# Nanobody mutations at a helical face of a DUF6980 protein

The target is a DUF6980 family protein from Nocardia cyriacigeorgica, and the sequence used may be one domain of it.

Target sequence: MSKLPHGCEDMSVAVTSEDFPIEYDKQFREYGLRILDGGSSILTISFCPFCGAPLPESKRDAWFDALDALGLEPGDPDIPDDMLTDAWWAGEESGPA

Starting nanobody (VHH): QVQLQESGGGLVQAGGSLRLSCVASGRSLSNSLTVWFRQAPGKERKFVAAILFGVTNYAESVKGRFTISRDNAKNTVHLQMNSLKPEDTAVYYCHSEFLSDGRNYWGKGTQVTVSS

Predicted structure:
């Protein structure tokens, strides 16, 4: 499992389980519940259902703002590949302390 | 602490060239959204150019004349300004947003003056 922003063990197991309807969207740093309607709909959640802690804030708004600054629309083939993964928000090299 | 410092401004004749630099200290610009803005006296600050992961965008008024680039080894974003016109006269500001934590920073600006 690559980097998960929430350190709850039960959540970590749940998001890797095929039998559990919780997903982690690394592109936007969002946890969600699958809507079991035969489609791919997701309901974003703000609190961990196992430990009760608030989940990290979504990166979705920042992603669309960055896209706008680049003059791109969603689905544009020119969107940097790193913006299709977690690299765009997680991939910062730390400076010396 | 993070700081951005612009340099490379000055007085230049119309048709000339200048190269601005924005050097960051404290954080790497390699995964940041860096934008050049400019502000002429009495006007609003306006977008000039942006770079993120090698993808760039330009204001229509500068396309073909200005080029934004990043030098990761020197932690510097450059704005190459060619075919300068008097209407390019402004204070140029570097802005960088670090997408990991949403923090953003402004430089203090560098004056560009294009004389006829």
């Amino acid at each position: 499992m690559s980097k998960l922003p929430h350190g709850c063990e039960d959540m970590s197991v749940a998001v890797t389980s095929e039998d559990f309807p919780i997903e982690y969207d690394k592109q936007f740093r969002e946890y969600g519940l699958r809507i079991l309607d035969g489609g791919s709909s997701i309901l974003t959640i703000s609190f961990c259902p196992f430990c009760g802690a608030p989940l990290p804030e979504s990166k979705r708004d920042a992603w669309f703002d960055a896209l706008d600054a680049l003059g791109l629309e969603p689905g544009d083939p020119d969107i940097p590949d790193d913006m299709l993964t977690d690299a765009w928000w997680a991939g910062e090299e730390s400076g010396p302390a | 602490q993070v700081q951005l410092q612009e340099s490379g401004g000055g007085l230049v004749q119309a048709g000339g060239s200048l190269r601005l630099s924005c050097v960051a200290s404290g954080r790497s610009l390699s995964n940041s959204l860096t934008v050049w803005f400019r502000q002429a006296p009495g006007k609003e600050r306006k977008f000039v150019a942006a770079i993120l992961f090698g993808v760039t965008n330009y204001a229509e008024s500068v396309k073909g004349r200005f080029t934004i680039s990043r030098d990761n080894a020197k932690n510097t974003v450059h704005l190459q300004m060619n075919s300068l016109k008097p209407e390019d006269t402004a204070v140029y500001y570097c802005h960088s947003e670090f997408l990991s934590d949403g923090r953003n920073y402004w430089g203090k600006g560098t004056q560009v003056t294009v004389s006829s």

Numbering runs sequentially along each chain and follows no antibody scheme. The site is mostly helical. Target residues A62, A66, A69, L70, P80, M83, W88 and W89 form a nonpolar surface, bordered by the charged K59, D82 and E92.

The nanobody starts with all three CDR loops on this face: CDR1 reaches target G91 and E92, CDR2 covers L70 and P80, and CDR3 meets K59 and W88. Each design mutates the template, meaning the best nanobody so far, and is compared with it. Every structure and binding verdict here comes from calculation, not from experiment.

## The loops across the site

F53D/S100W gives a far poorer predicted binder. In the template, F53 of CDR2 rests on target P80, D82, M83 and W88, while S100 of CDR3 hydrogen-bonds to E92 and, through its backbone, to K59. The mutant cannot be placed reliably, so its contacts are unknown. Aspartate may be repelled by target D82, and tryptophan may be too bulky for the serine's position.

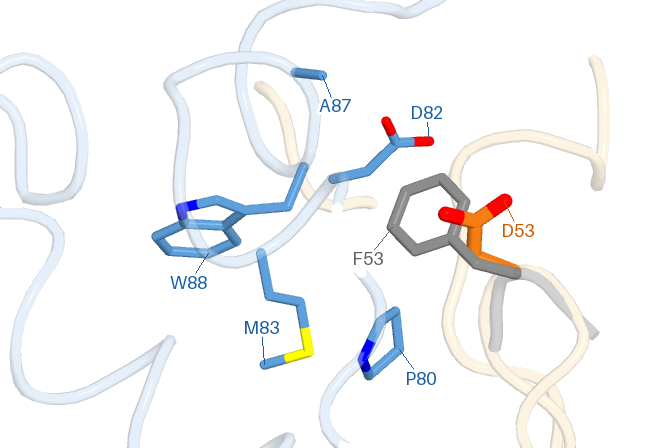
F53D near target P80, D82, M83 and W88, with the variant laid onto the earlier pose, the old side chain in gray, the new one in orange and target residues in blue. Each close-up shows one of several predicted models, with close polar atoms joined by dashes; only those that persist from model to model count as bonds in the text.

With L99I/S100R, both in CDR3, the modelled interaction gets weaker. The template's L99 lies against target W88 and makes a backbone hydrogen bond to K59. No dependable pose emerges for the mutant. Arginine could in principle pair with target E92, but it also brings positive charge toward K59, and isoleucine branches closer to the backbone than leucine does.

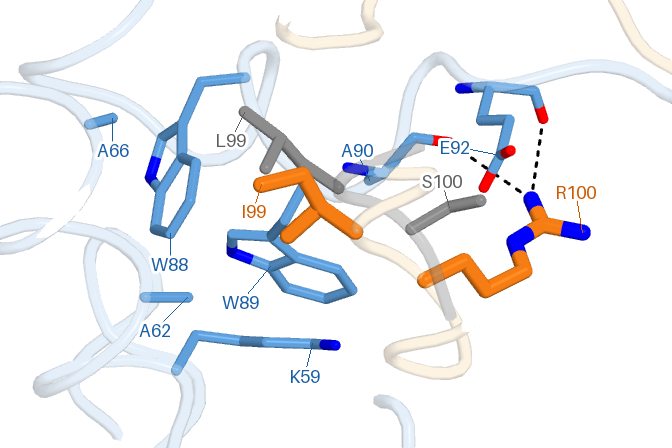
L99I/S100R beside target K59, W88, W89 and E92.

R27K/L52Y is strongly disfavored by the calculation. R27 in CDR1 forms a salt bridge with target E92, and L52 in CDR2 nestles against L70 and M83. The mutant's placement is uncertain. Lysine keeps the charge, which makes the larger tyrosine a plausible culprit, although this pair cannot separate the two.

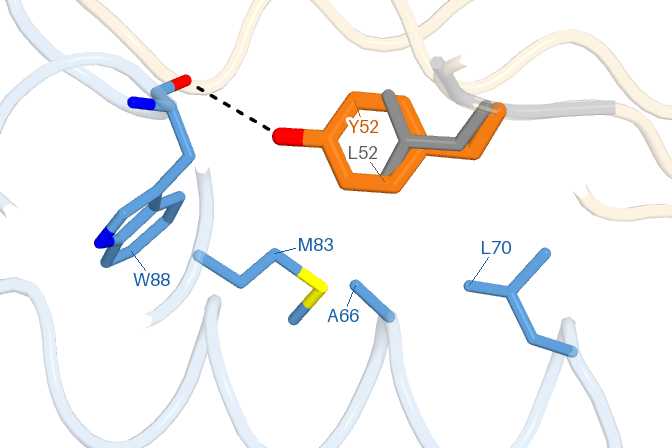
L52Y among target A66, L70, M83 and W88.

The CDR2 pair I51L/N57H makes a poorer predicted binder. Binder I51 only grazes target L70, whereas N57 leans on it and hydrogen-bonds to the backbone of A69. Again the model settles on no trustworthy pose. A histidine ring may be unable to reproduce the amide's bonding geometry. The starting nanobody remains the template.

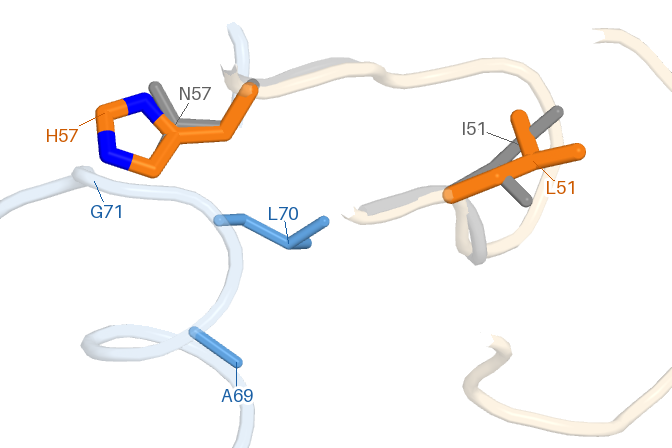
I51L/N57H next to target A69, L70 and G71.

## The G91 rim and the P80 patch

For N31W/G54T, the modelled interaction gets much stronger, and this design becomes the template. In CDR1, N31 touches target G91 and hydrogen-bonds to its backbone. W31 gives up that bond but spreads over both G91 and E92. Glycine has no side chain, so it leaves room for a flat ring to lie close against the backbone. Position 54 in CDR2 makes no lasting contact as either glycine or threonine. The contacts thus point to the tryptophan, but threonine could contribute by shaping its loop.

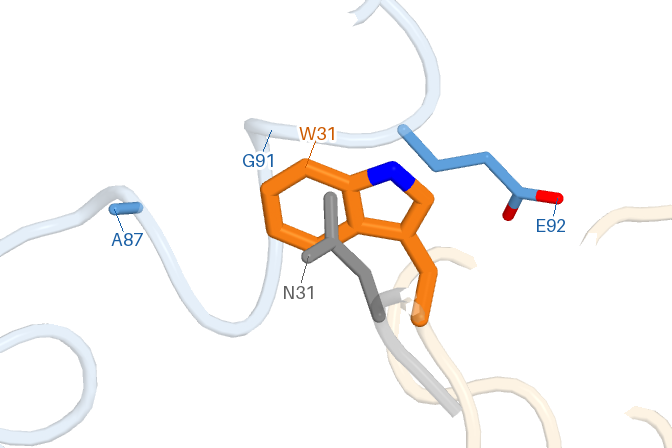
N31W by target A87, G91 and E92.

F53L/V55A, in CDR2, is favored by the calculation and is carried forward. L53 keeps target P80 and D82 but lets go of M83 and W88, while A55 touches L70 and P80 just as valine does. Meanwhile, binder W31 gains target D82, A87 and W88. One reading is that trimming CDR2 lets the tryptophan settle further into the site. A smaller side chain can be useful for what it allows a neighbor to do, though neither mutation can claim the gain alone.

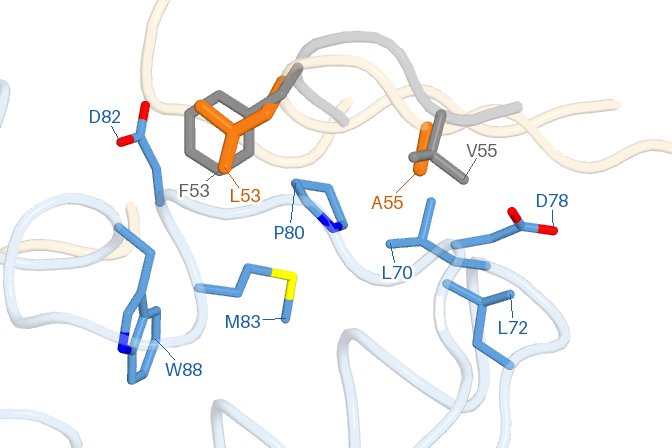
F53L/V55A against target L70, P80, D82, M83 and W88.

## CDR3 and the K59 flank

D101L/G102E yields a much poorer predicted binder. Both template residues merely skim target K59. L101 now brushes E92, and E102 forms a salt bridge with K59 but also lies near the like-charged target E57. Binder W31 and L99 gain hydrogen bonds, yet R27 trades its salt bridge with target E92 for a bond to that residue's backbone. Repulsion and the lost ion pair may outweigh the additions, so judge a new charge by all its neighbors.

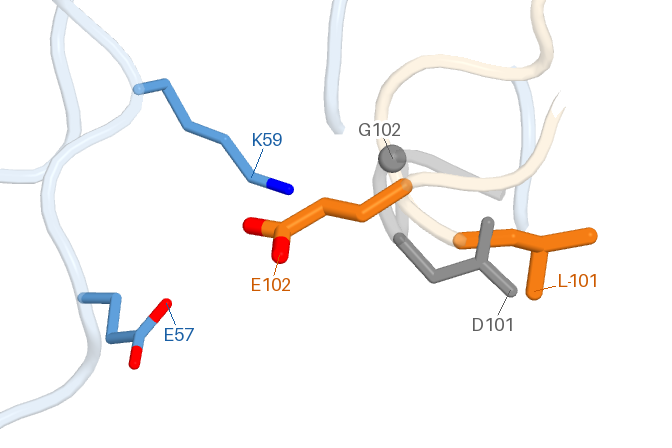
D101L/G102E near target E57 and K59.

Under L53T/L99I, the modelled interaction weakens sharply. The template's leucines cover target P80 and D82 from position 53, and W88 from position 99. The mutant has no reliable pose. Threonine offers less nonpolar surface, and isoleucine may fit poorly against the target's tryptophan. Both designs containing L99I fare worse, but each carries a second mutation.

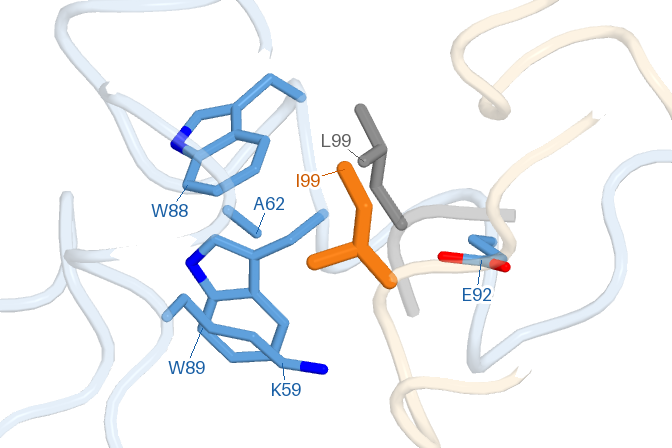
L99I beside target K59, A62, W88 and W89.

## CDR1 and the acidic edge

R27S is disfavored by the calculation. The salt bridge with target E92 disappears, and serine makes only glancing contact with S94, G95 and P96. Binder L33 also loses its contact with target A66. This single mutation shows that arginine is preferred to serine here, probably because its length and positive charge let it reach and pair with the glutamate.

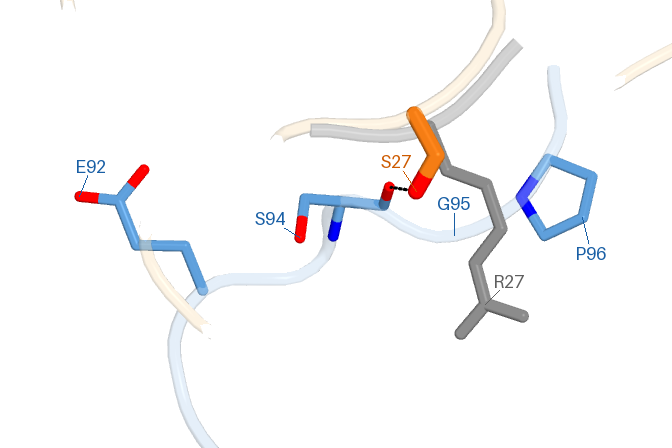
R27S near target E92, S94, G95 and P96.

W31R also gives a poorer predicted binder. Tryptophan spans target D82, A87, W88, G91 and E92. Arginine forms a salt bridge with D82 and a hydrogen bond to the G91 backbone, but its packing shrinks to G91 alone. Broad ring contact seems to be worth more here than an ion pair, which must compete with water.

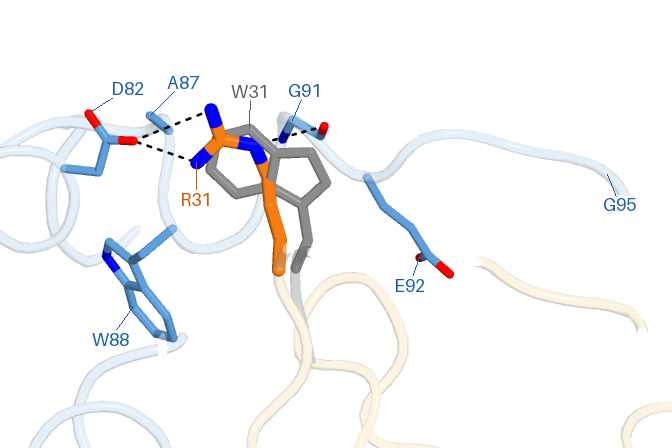
W31R amid target D82, A87, W88, G91 and E92.

## The nonpolar center and its borders

L52S/G102I is heavily disfavored by the calculation. It replaces the leucine lying on target L70 and M83, along with a CDR3 glycine that hardly reaches K59. The model cannot place the mutant with confidence. Serine would leave the nonpolar patch poorly covered, and isoleucine could restrict a loop that relies on glycine's flexibility.

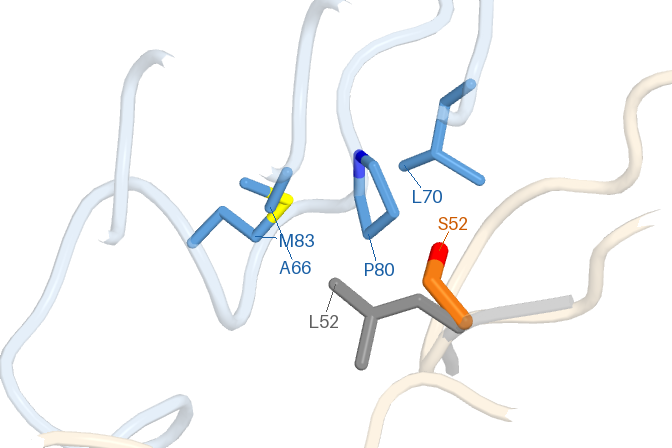
L52S near target A66, L70, P80 and M83, with the variant laid onto the earlier pose.

After R27V/L99N, the modelled interaction is far weaker. Neither new residue holds a steady contact, so the salt bridge to target E92 goes, as do position 99's contacts with K59 and W88. Binder S100 loses its hydrogen bonds to K59 and E92, and W31 leaves W88. New packing of binder F98 on target A62 and A66, and of W31 on E93, evidently does not compensate. The spread of changes suggests that the loops shift once these anchors are removed.

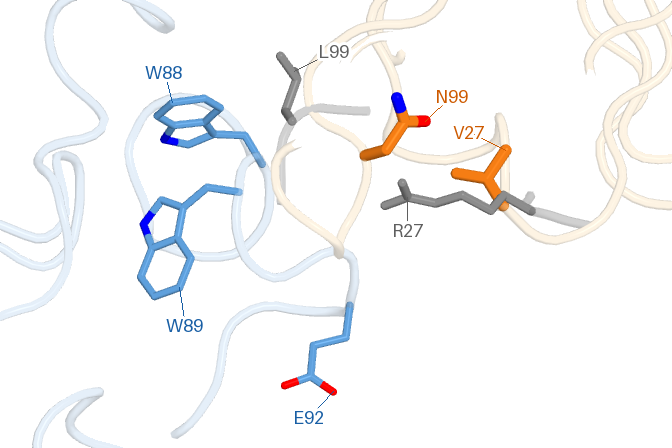
R27V/L99N with target W88, W89 and E92.

L53I leaves predicted binding about the same. Isoleucine retains target P80 and D82 and adds W88. This position appears to accept either shape of a medium-sized nonpolar side chain, and an extra contact need not bring a gain. The template keeps leucine.

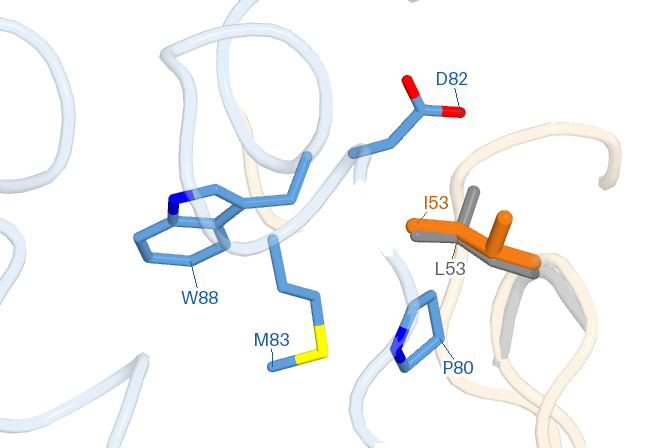
L53I against target P80, D82, M83 and W88.

The calculation is similarly indifferent to S28T in CDR1, which is not retained. Serine and threonine both sit at the fringe of target E92, where an added methyl group has little to touch. Binder W31 picks up a hydrogen bond to the backbone of target G91, without a clear benefit.

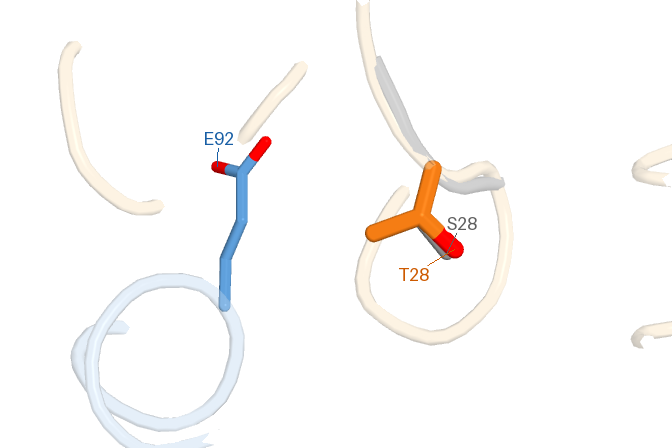
S28T beside target E92.

## CDR2 along L70 and M83

L52Y/L53I is a far poorer predicted binder. Y52 keeps target L70 and M83, adds A66 and hydrogen-bonds to the W88 backbone, while I53 stays on P80 and D82. Since L53I alone is neutral, the tyrosine is the likely cause, consistent with the outcome of R27K/L52Y. The contacts themselves do not explain the loss, though the ring may crowd a space better suited to leucine.

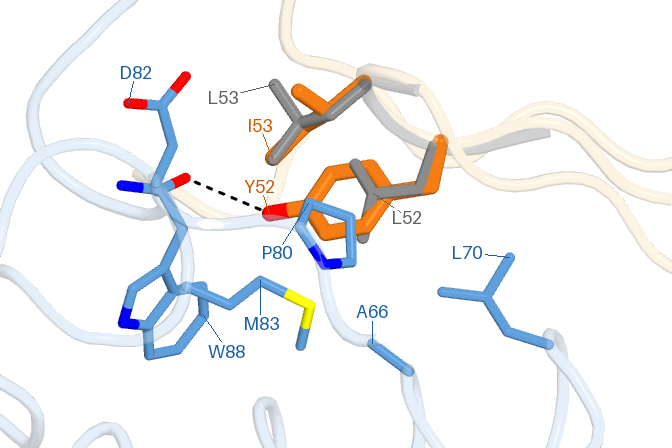
L52Y/L53I among target A66, L70, P80, D82, M83 and W88.

With L52P/L53G, the modelled interaction gets much weaker. The two leucines together cover target L70, M83, P80 and D82, and no convincing pose is found without them. Proline constrains the backbone and glycine removes a side chain, so the pair probably alters the loop's shape as well as stripping its nonpolar surface.

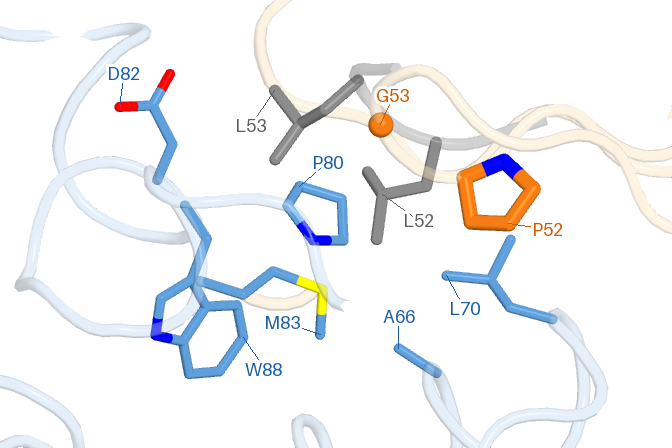
L52P/L53G near target L70, P80, D82 and M83, with the variant laid onto the earlier pose.

T56R makes no appreciable difference to the modelled interaction, and the template keeps threonine. Either residue only brushes target L70. Arginine finds no acidic partner, and its charge presumably stays in solvent.

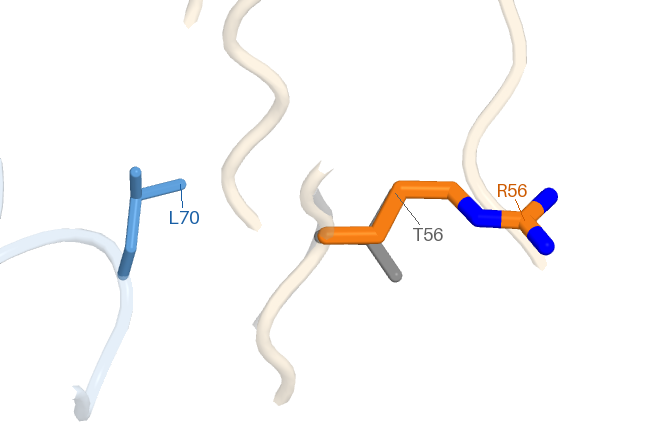
T56R next to target L70.

## The W88 surface and the CDR2 turn

L99F is a better predicted binder and becomes the template. Phenylalanine preserves the backbone hydrogen bond to target K59 and the contact with W88, then extends to A62, A66 and W89. Binder W31 also gains a hydrogen bond to the backbone of target G91. The small alanines and the two tryptophans seem to form a nonpolar recess that a ring fills more completely than leucine can.

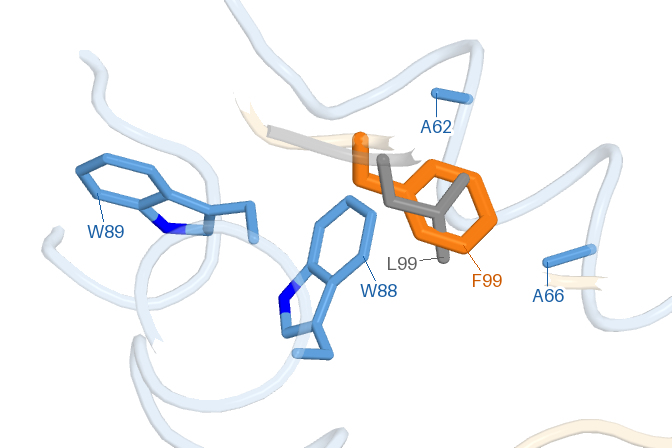
L99F against target A62, A66, W88 and W89.

T54S/A55P is strongly disfavored by the calculation. T54 lies at the margin of target P80, and serine just reaches P80 and D82. P55 keeps P80 but loses the contact that alanine makes with L70. That modest change hardly explains so large a drop, and proline may also strain the CDR2 turn.

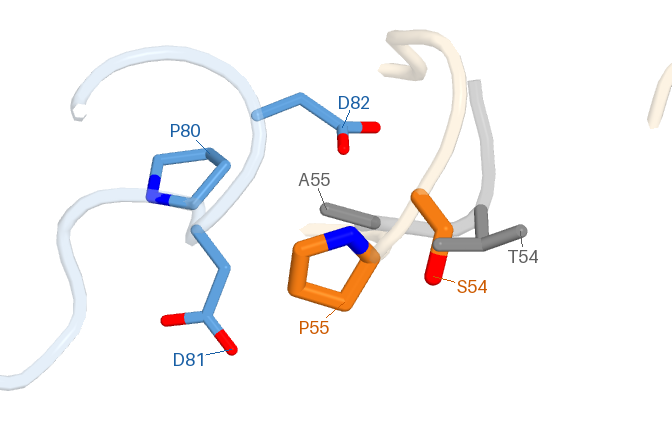
T54S/A55P near target P80, D81 and D82, with the old binder laid onto the new pose.

## What this target wants

The best design overall carries N31W/F53L/G54T/V55A/L99F. It is a far better predicted binder than the starting nanobody, and its interface is modelled with confidence.

Final sequence: QVQLQESGGGLVQAGGSLRLSCVASGRSLSWSLTVWFRQAPGKERKFVAAILLTATNYAESVKGRFTISRDNAKNTVHLQMNSLKPEDTAVYYCHSEFFSDGRNYWGKGTQVTVSS

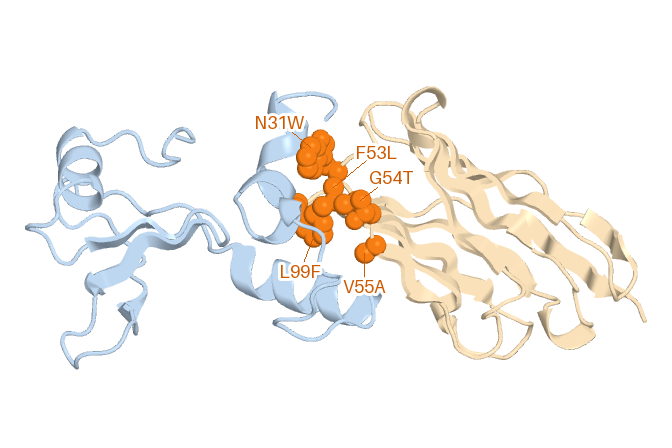
The whole final complex, with the target in pale blue, the binder in pale orange and the side chains that differ from the start as orange spheres.

The predictions favor aromatic side chains at two binder positions: tryptophan at 31, spanning target D82, A87, W88, G91 and E92, and phenylalanine at 99, against A62, A66, W88 and W89. In CDR2 they favor more compact nonpolar residues, with leucine at 52 on target L70 and M83, leucine or isoleucine at 53 on P80 and D82, and alanine at 55 on L70 and P80. Binder L33, never mutated, covers target A66 and A69.

Polar contacts frame this packing. Arginine is favored at binder position 27, opposite target E92. The best design also keeps N57 bonded to the backbone of target A69, and S100 bonded to K59 and E92, although those two positions are changed only in pairs. Binder positions 28 and 56 tolerate the substitutions tried without gaining from them.

The calculations argue against losing the position 27 salt bridge, trading the ring at 31 for arginine, or placing tyrosine at 52. On the less direct evidence of paired mutations, they also discourage small polar residues at 52, 53 or 99, isoleucine at 99, bulky residues at 100, proline at 52 or 55, and an acidic side chain close to target E57.